# Mutating a nanobody against an Evansella thioredoxin family protein

The surface this nanobody covers consists of two helical stretches and their adjoining loops on a thioredoxin family protein from Evansella. All structures and binding changes described here come from computation, not laboratory measurement.

Target sequence, possibly one domain of the protein: MKEIVNKNNMNILLHTTDVPLLLYFYTPMCGTCKMAKGFLEILENIEQTPPIYKLDINLFKEYGELWKIKSVPCLIYYEKKMPLNKLYAFESITNTYEFIHQRK

Starting nanobody: QVQLVESGGSLVQPGGSLRLSCAASGRTFNILEMGWFRQAPGKEREFVAAIVIPTGFLNYADSAKGRFTLSRDNTKNTVYLQMNSLKPDDTAVYYCAALWIYRASGPLILKLYWGQGTQVTVSS

Here is the predicted structure of the unmutated complex.
């Protein structure tokens, strides 16, 4: 997963994208984020998986308020200039796969 | 292709126990994860428990922790869900799921297979 650390790069990405994106919010001190990262590293290798970017929420606190991110880890499905859906419970590879590919 | 057959669903009194089985057949070598989901009437399907096959890593939903145990028989491509201290809220159709993975010369191919479900009813 490519990391975004620069706010200008984030703004450019969100304004210029014409495909769905997955935005994975984490913190370095998050015990469950390592498991979630492992699931996403498997799933990003699938042809139909949207590009996944990881973001340290401490560098992007404005998105916590803007997109109402309640906790980390959090995976945002971003499409059509909007955060359409959020995943907090990375309970299995299967339920994470369903979130990414069966958008309901 | 993979086929999944669940068994072991039954009517049981509160506080009782059940053991569910899910047997996988077909192209089982490529199964990455097996697990259990459940769906109660009028509710969305929810995660119960899963095992990552290559590593043996286990995860449980909060509602299952301390009461349910997922185990695997490697020689039979079968997973078991031991359910103890059952409550009326555990009443649901329990579905086995298998996440199948294959790498050709290009990107990974991933398929999700479901069993037909087994009914668990917890009632006096």
């Amino acid at each position: 997963m490519k990391e975004i650390v620069n706010k200008n790069n984030m703004n450019i990405l969100l304004h210029t994208t014409d495909v769905p994106l997955l935005l994975y919010f984490y913190t370095p001190m998050c015990g469950t984020c390592k498991m979630a990262k492992g699931f996403l590293e498997i799933l990003e290798n699938i042809e139909q998986t949207p590009p996944i970017y990881k973001l340290d929420i401490n560098l992007f606190k404005e998105y916590g308020e803007l997109w109402k991110i309640k906790s980390v880890p959090c995976l945002i499905y971003y499409e059509k200039k909007m955060p359409l859906n959020k995943l907090y419970a990375f309970e299995s590879i299967t339920n994470t796969y369903e979130f990414i590919h069966q958008r309901k | 292709q993979v086929q999944l057959v669940e068994s072991g669903g039954s009517l049981v009194q509160p506080g009782g126990s059940l053991r569910l089985s899910c047997a996988a057949s077909g192209r089982t070598f490529n199964i990455l994860e097996m697990g259990w989901f459940r769906q109660a009437p009028g509710k969305e399907r929810e995660f119960v428990a899963a095992i990552v096959i290559p590593t043996g890593f286990l995860n449980y939903a909060d509602s299952a922790k301390g009461r349910f145990t997922l185990s695997r028989d490697n020689t039979k491509n079968t997973v078991y869900l031991q359910m103890n201290s059952l409550k009326p809220d555990d009443t649901a159709v329990y579905y086995c799921a298998a996440l199948w993975i294959y790498r050709a010369s290009g990107p990974l191919i991933l398929k999700l297979y479901w069993g037909q479900g087994t009914q668990v009813t917890v009632s006096s």

Residues are numbered sequentially along each chain, not by an antibody scheme. Every mutation is in the binder, in one of its three binding loops (CDR1 to CDR3). Each variant is made from and compared with the baseline, the best design up to that point.

## 1. E33Q

E33 in CDR1 lies against target S92 and I93, and hydrogen bonds to T94 and to the backbone of I93 and T94. Judged against the baseline, the E33Q variant's predicted hold on the target is far looser.

No reliable bound arrangement emerges. Glutamine is similar in size but uncharged, which suggests that the carboxylate matters. Backbone NH groups at the start of a helix, where I93 and T94 sit, suit a negatively charged acceptor.

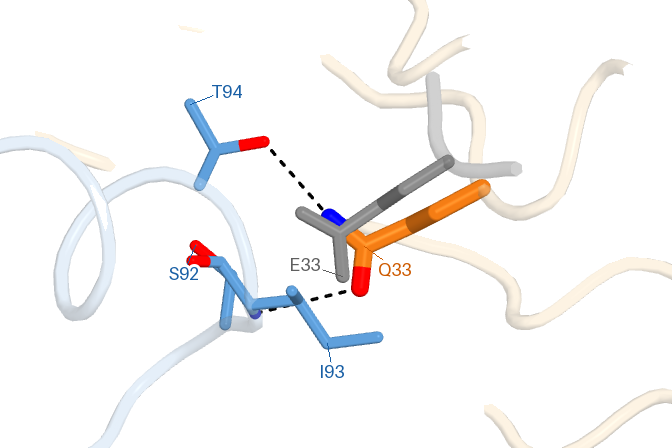
E33Q beside target S92, I93 and T94, with the old side chain gray, the new one orange and target residues blue, as in all close-ups. Here and below, any dashes link polar atoms that lie close in one sampled model; the description keeps to bonds found in a majority of the models.

## 2. F57L

F57 in CDR2 rests on target M35. The F57L variant is predicted to be about as effective a binder as the baseline and is not retained.

Leucine keeps the M35 contact, although binder N59 loses its hydrogen bond to the target E91 backbone. The methionine apparently accepts a nonpolar partner without a ring.

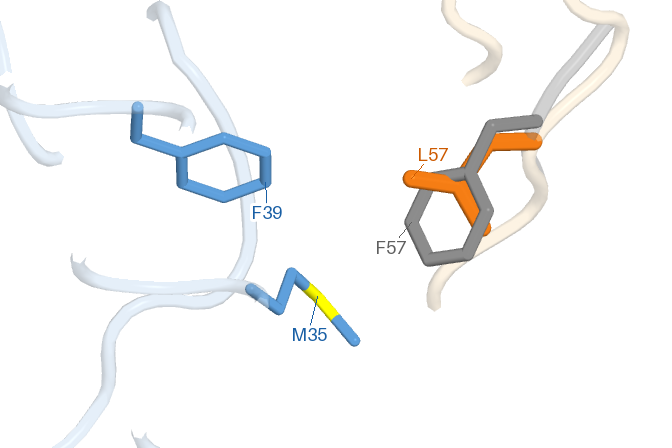
F57L with target M35 and F39.

## 3. L32R and P107A

L32 in CDR1 contacts target I93, and P107 in CDR3 contacts target E47. For this variant, predicted affinity falls sharply.

The complex cannot be modelled with confidence. A charge beside nonpolar I93 is a plausible cause, but the two mutations are not tested separately.

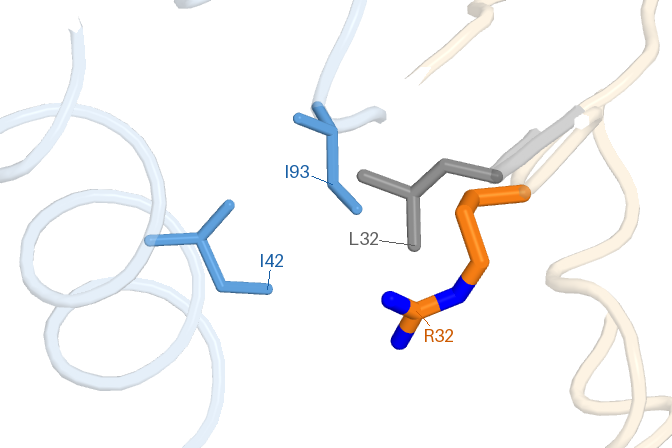
L32R with target I42 and I93.

## 4. I109R

I109 in CDR3 has no consistent contact with the target. Computed affinity following I109R turns out higher, and this variant becomes the baseline.

Arginine lies against target E47 and forms a salt bridge with it. The backbone hydrogen bond of binder L108 also moves from target N45 to E47. The gain likely comes from pairing a previously unused position with an acidic loop residue.

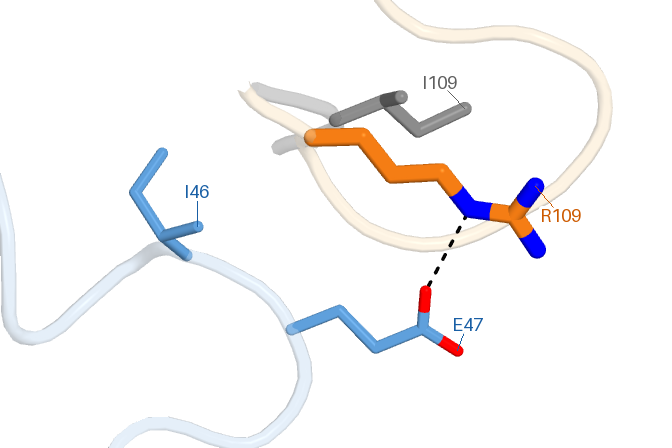
I109R with target I46 and E47.

## 5. E33L and N59I

E33 holds its hydrogen bonds at target I93 and T94, while N59 in CDR2 bonds to the target E91 backbone. The predicted effect of replacing both is to weaken binding greatly.

The nanobody adopts a different pose, with L33 grazing target I42 and I59 against target N45. Neither new side chain can form hydrogen bonds, which probably leaves the original orientation unsupported.

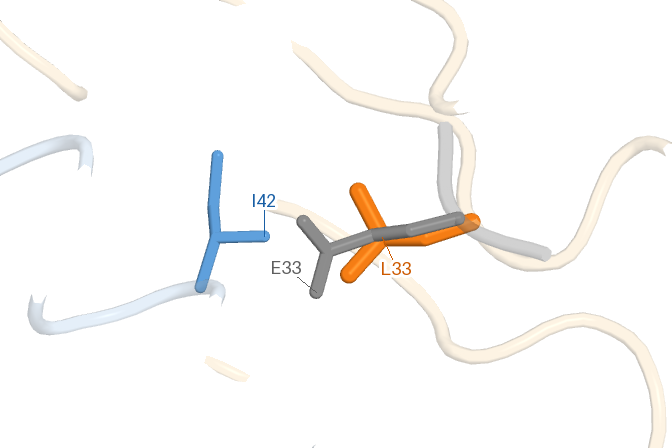
E33L near target I42, with the old binder laid onto the new pose.

## 6. L32F and R109Q

L32 contacts target I93, and R109 forms the salt bridge with target E47. Judged against the baseline, this variant's modelled hold is looser.

F32 touches target I42 as well as I93. Q109 makes no lasting contact, and binder L108 loses its backbone bond to E47. Losing the charge pair would fit the I109R result, though phenylalanine may also contribute.

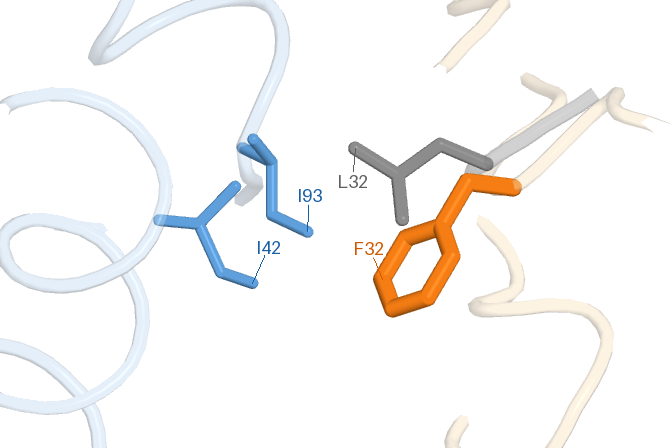
L32F with target I42 and I93.

## 7. L112P

L112 in CDR3 sits against target T94 and E98. The L112P variant is expected to bind about as well as the baseline and is not carried forward.

Proline contacts target Y97 instead, and the backbone of binder L110 gains a hydrogen bond to that tyrosine. The new contacts may offset those lost.

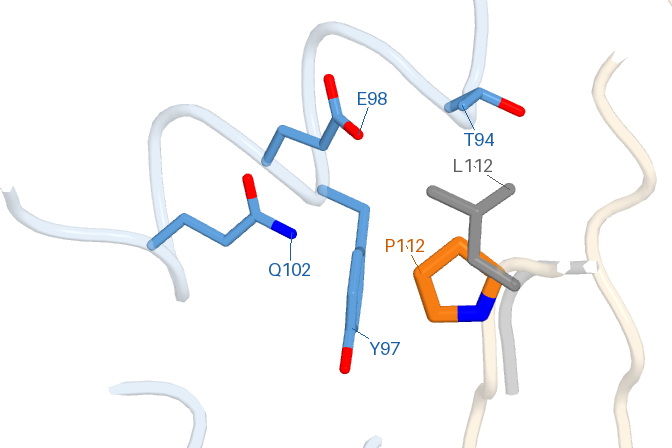
L112P with target T94, Y97, E98 and Q102.

## 8. V52A

V52 in CDR2 contacts target I93. For the V52A variant, predicted affinity falls steeply.

Alanine only brushes target F39 and I93, and a new contact between binder N59 and target M35 does not compensate. The shorter side chain probably leaves a gap in the nonpolar packing around I93.

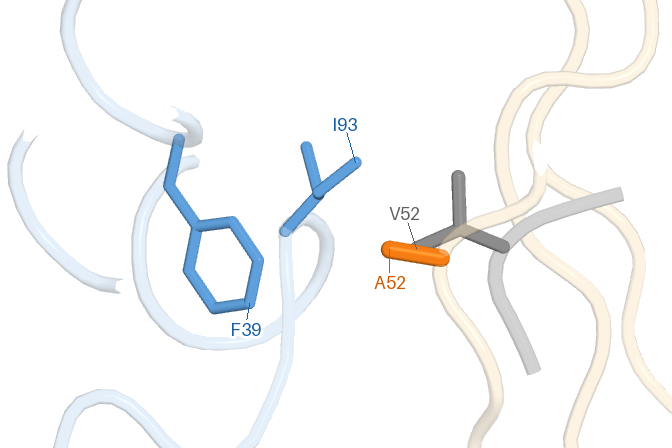
V52A with target F39 and I93.

## 9. L108R and L112I

In CDR3, L108 makes a backbone-to-backbone hydrogen bond with target E47, and L112 touches target T94 and E98. Modelled affinity following these mutations turns out essentially unchanged, so the baseline stays.

R108 keeps the backbone bond but adds no salt bridge, suggesting that a positive charge near E47 needs the right placement. I112 contacts target T94, Y97 and E98, and the backbone of binder L110 bonds to Y97.

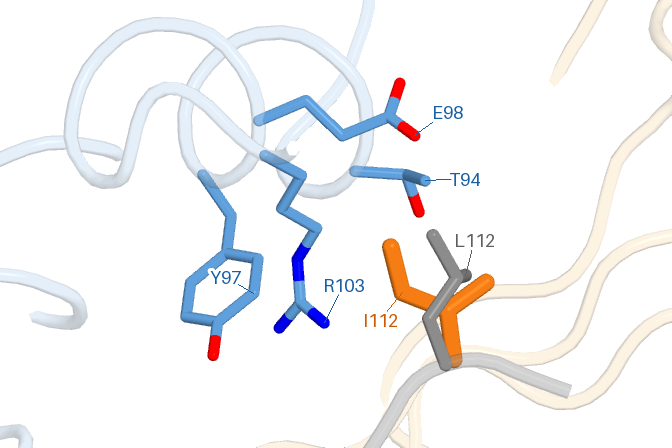
L112I with target T94, Y97, E98 and R103.

## 10. V52I and P107K

V52 contacts target I93, and P107 contacts target E47. Together, the mutations are predicted to strengthen binding, and both join I109R in the baseline.

Each new residue keeps its predecessor's partner, and binder L108 gains a contact with target I46. Isoleucine may fill the space beside I93 better, while lysine brings positive charge near E47, though without a salt bridge in this model. Their individual contributions are unresolved.

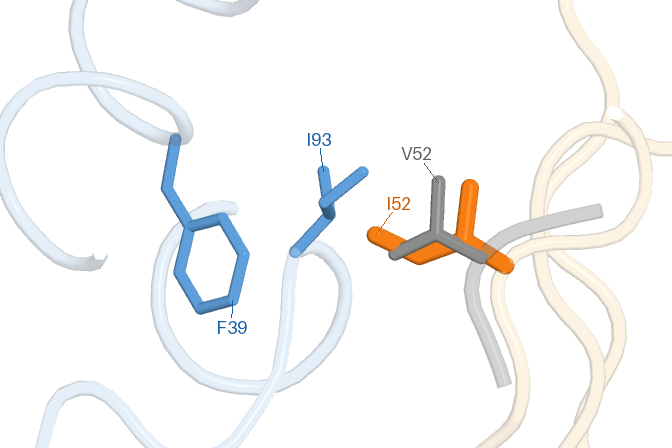
V52I with target F39 and I93.

## 11. E33F and I101W

E33 hydrogen bonds at target I93 and T94, while I101 in CDR3 only grazes target I46. Judged against the baseline, this variant's computed hold is much looser.

No dependable binding position is found. Losing the carboxylate could be enough, given E33Q, so little can be inferred about the tryptophan.

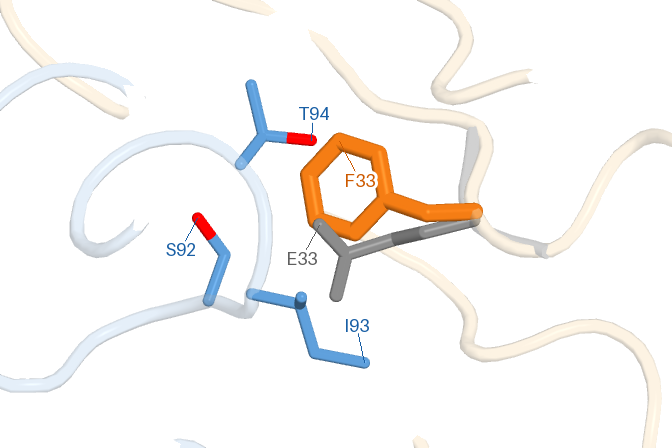
E33F with target S92, I93 and T94, the variant being laid onto the earlier design's pose.

## 12. E33K and I101L

The same two residues are replaced: E33, bonded at target I93 and T94, and I101, at the edge of target I46. This variant is predicted to be a far weaker binder than the baseline.

Its placement on the target is again uncertain. Lysine reverses the charge and cannot accept hydrogen bonds from backbone NH groups, which probably outweighs the conservative change at position 101.

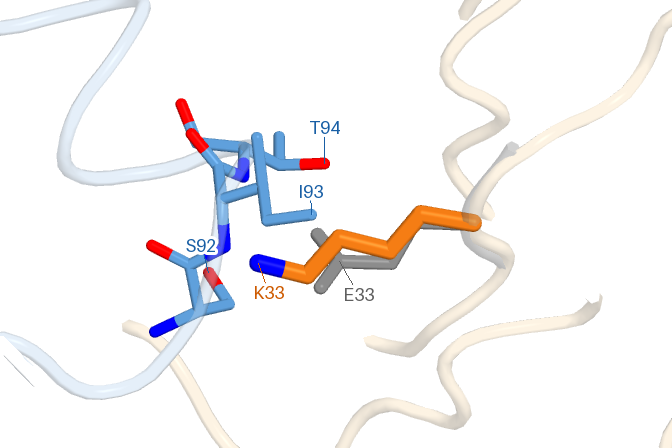
E33K with target S92, I93 and T94, the variant being laid onto the earlier design's pose.

## 13. I101V and L110Y

I101 lightly touches target I46, and L110 in CDR3 lies against target I46 and Y97. For this variant, expected affinity falls substantially.

V101 has no regular partner. Y110 keeps both contacts and also reaches target H101, forming a hydrogen bond. These contacts do not explain the loss. Tyrosine may be too bulky here, but valine cannot be excluded as a cause.

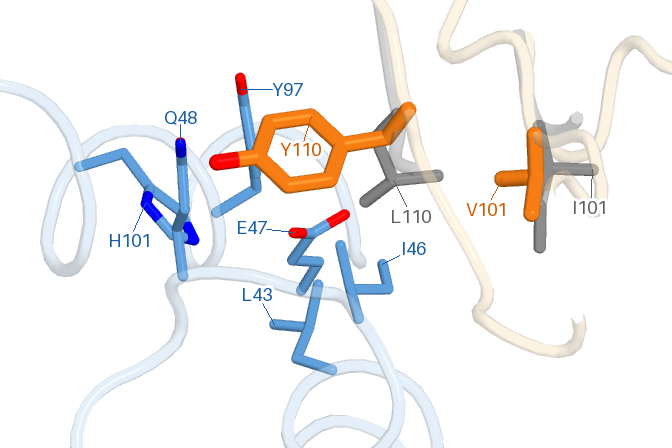
L110Y and I101V with target L43, I46, E47, Q48, Y97 and H101.

## 14. L32V and N59W

L32 contacts target I93, and N59 hydrogen bonds to the target E91 backbone. Predicted affinity following these mutations turns out much lower.

The variant yields no trustworthy complex. Valine shortens the reach toward I93, and tryptophan puts a large ring in place of a small polar group, so either could be responsible.

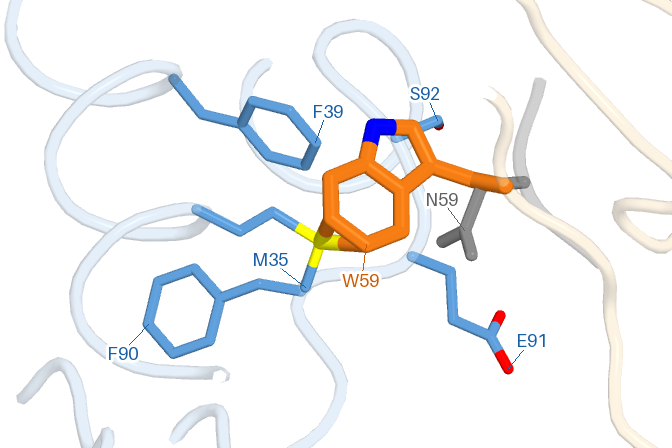
N59W with target M35, F39, F90, E91 and S92.

## 15. E33L and N59M

E33 and N59 supply hydrogen bonds along the target segment from E91 to T94. The modelled effect of this pair of mutations is to weaken binding severely.

No convincing arrangement is obtained. As with E33L and N59I, nonpolar side chains presumably cannot satisfy the polar groups of this segment.

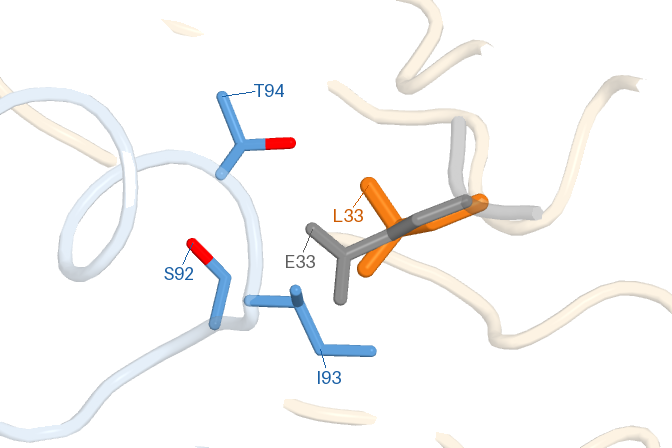
E33L with target S92, I93 and T94, the variant being laid onto the earlier design's pose.

## 16. L108M

L108 touches target N45 and I46 and makes a backbone hydrogen bond with E47. Judged against the baseline, the L108M variant's predicted hold is neither firmer nor looser, and it is not retained.

Methionine loses the two packing contacts but keeps the bond. Together with the L108R variant, this suggests that position 108 contributes mainly through its backbone.

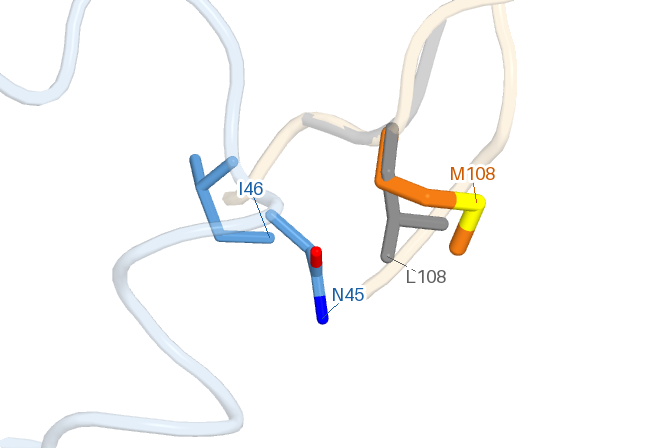
L108M with target N45 and I46.

## 17. K107R

K107 lies against target E47. The K107R variant is computed to be about as effective a binder as the baseline, which keeps its lysine.

Arginine makes the same contact. Both side chains are long and positively charged, and they appear interchangeable beside this glutamate.

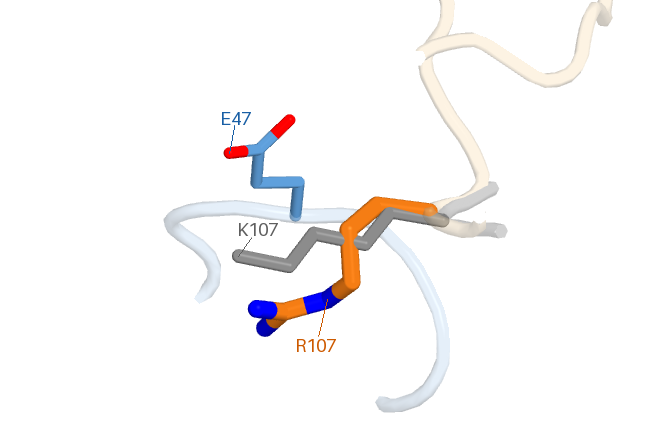
K107R with target E47.

## 18. L112T

L112 contacts target T94, Y97 and E98. For the L112T variant, predicted affinity falls.

Threonine trades that packing for a hydrogen bond to E98, and binder framework residue R45 loses its salt bridge to the same glutamate. Since proline and isoleucine appear tolerated, this position seems to prefer a nonpolar side chain.

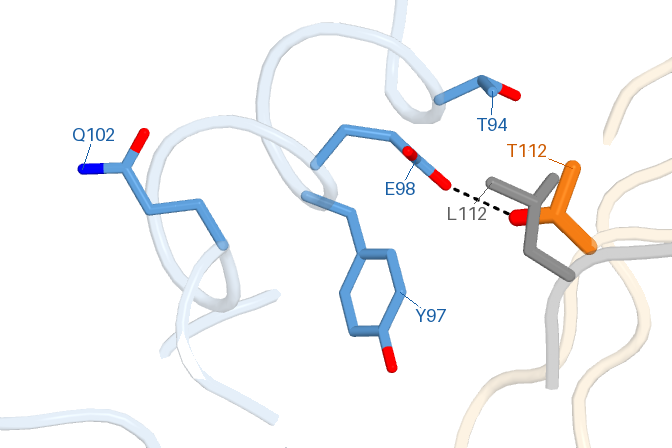
L112T with target T94, Y97, E98 and Q102.

## 19. W100S and L110A

In CDR3, W100 has no persistent target contact, and L110 lies against target I46 and Y97. Computed affinity following these mutations turns out higher, and both are retained.

S100 also stays clear of the target, A110 keeps both contacts, and binder I101 now rests fully against I46. Removing bulk may let the loop settle closer, which would fit the result with tyrosine at position 110. Neither mutation is tested alone.

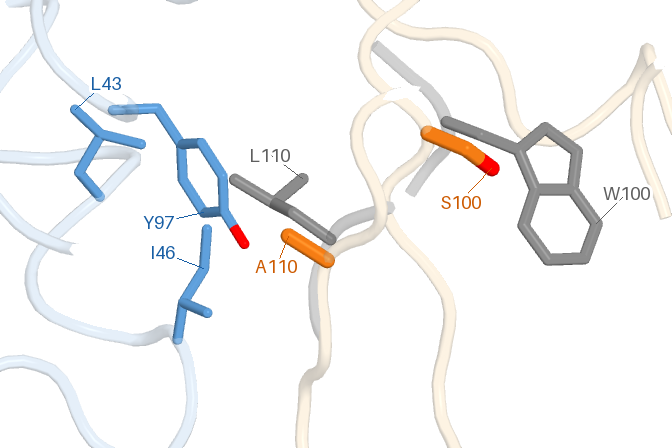
L110A and W100S with target L43, I46 and Y97.

## Final design

The best design overall carries V52I, W100S, P107K, I109R and L110A. It is predicted to bind far better than the starting nanobody, with a confidently modelled interface in which both K107 and R109 form salt bridges to target E47.

Final sequence: QVQLVESGGSLVQPGGSLRLSCAASGRTFNILEMGWFRQAPGKEREFVAAIIIPTGFLNYADSAKGRFTLSRDNTKNTVYLQMNSLKPDDTAVYYCAALSIYRASGKLRAKLYWGQGTQVTVSS

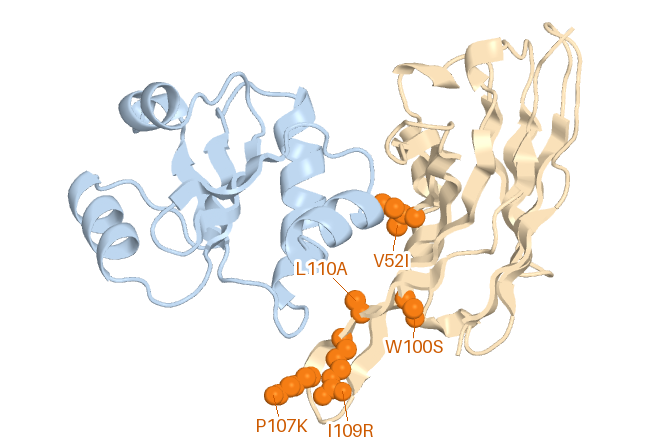
The whole final complex, with the target pale blue, the binder pale orange and side chains that differ from the start as orange spheres.

## What the target wants from a binder

The predictions favor glutamate at binder position 33, bonded to the start of the helix at target I93 and T94. Every variant lacking it has a large predicted loss, although only E33Q isolates the effect. Binder L32, I52 and L99 surround I93 with nonpolar side chains, and position 52 needs more bulk than alanine. Binder N59 bonds to the target E91 backbone, but is never mutated alone.

The acidic target residues favor positive partners: arginine at binder position 109 and lysine or arginine at 107 for E47, and framework R45 for E98. Along target I46 and Y97, the predictions favor compact nonpolar packing from binder I101, A110 and L112, with a small residue at position 100 accompanying A110. Positions 57 and 108 tolerate the substitutions tried.

The changes to avoid are replacing E33, shrinking position 52, removing the charge at 109 and placing a polar residue such as threonine at 112. A charge at 32 and large rings at 59 or 110 are also suspect, though that evidence comes only from paired mutations.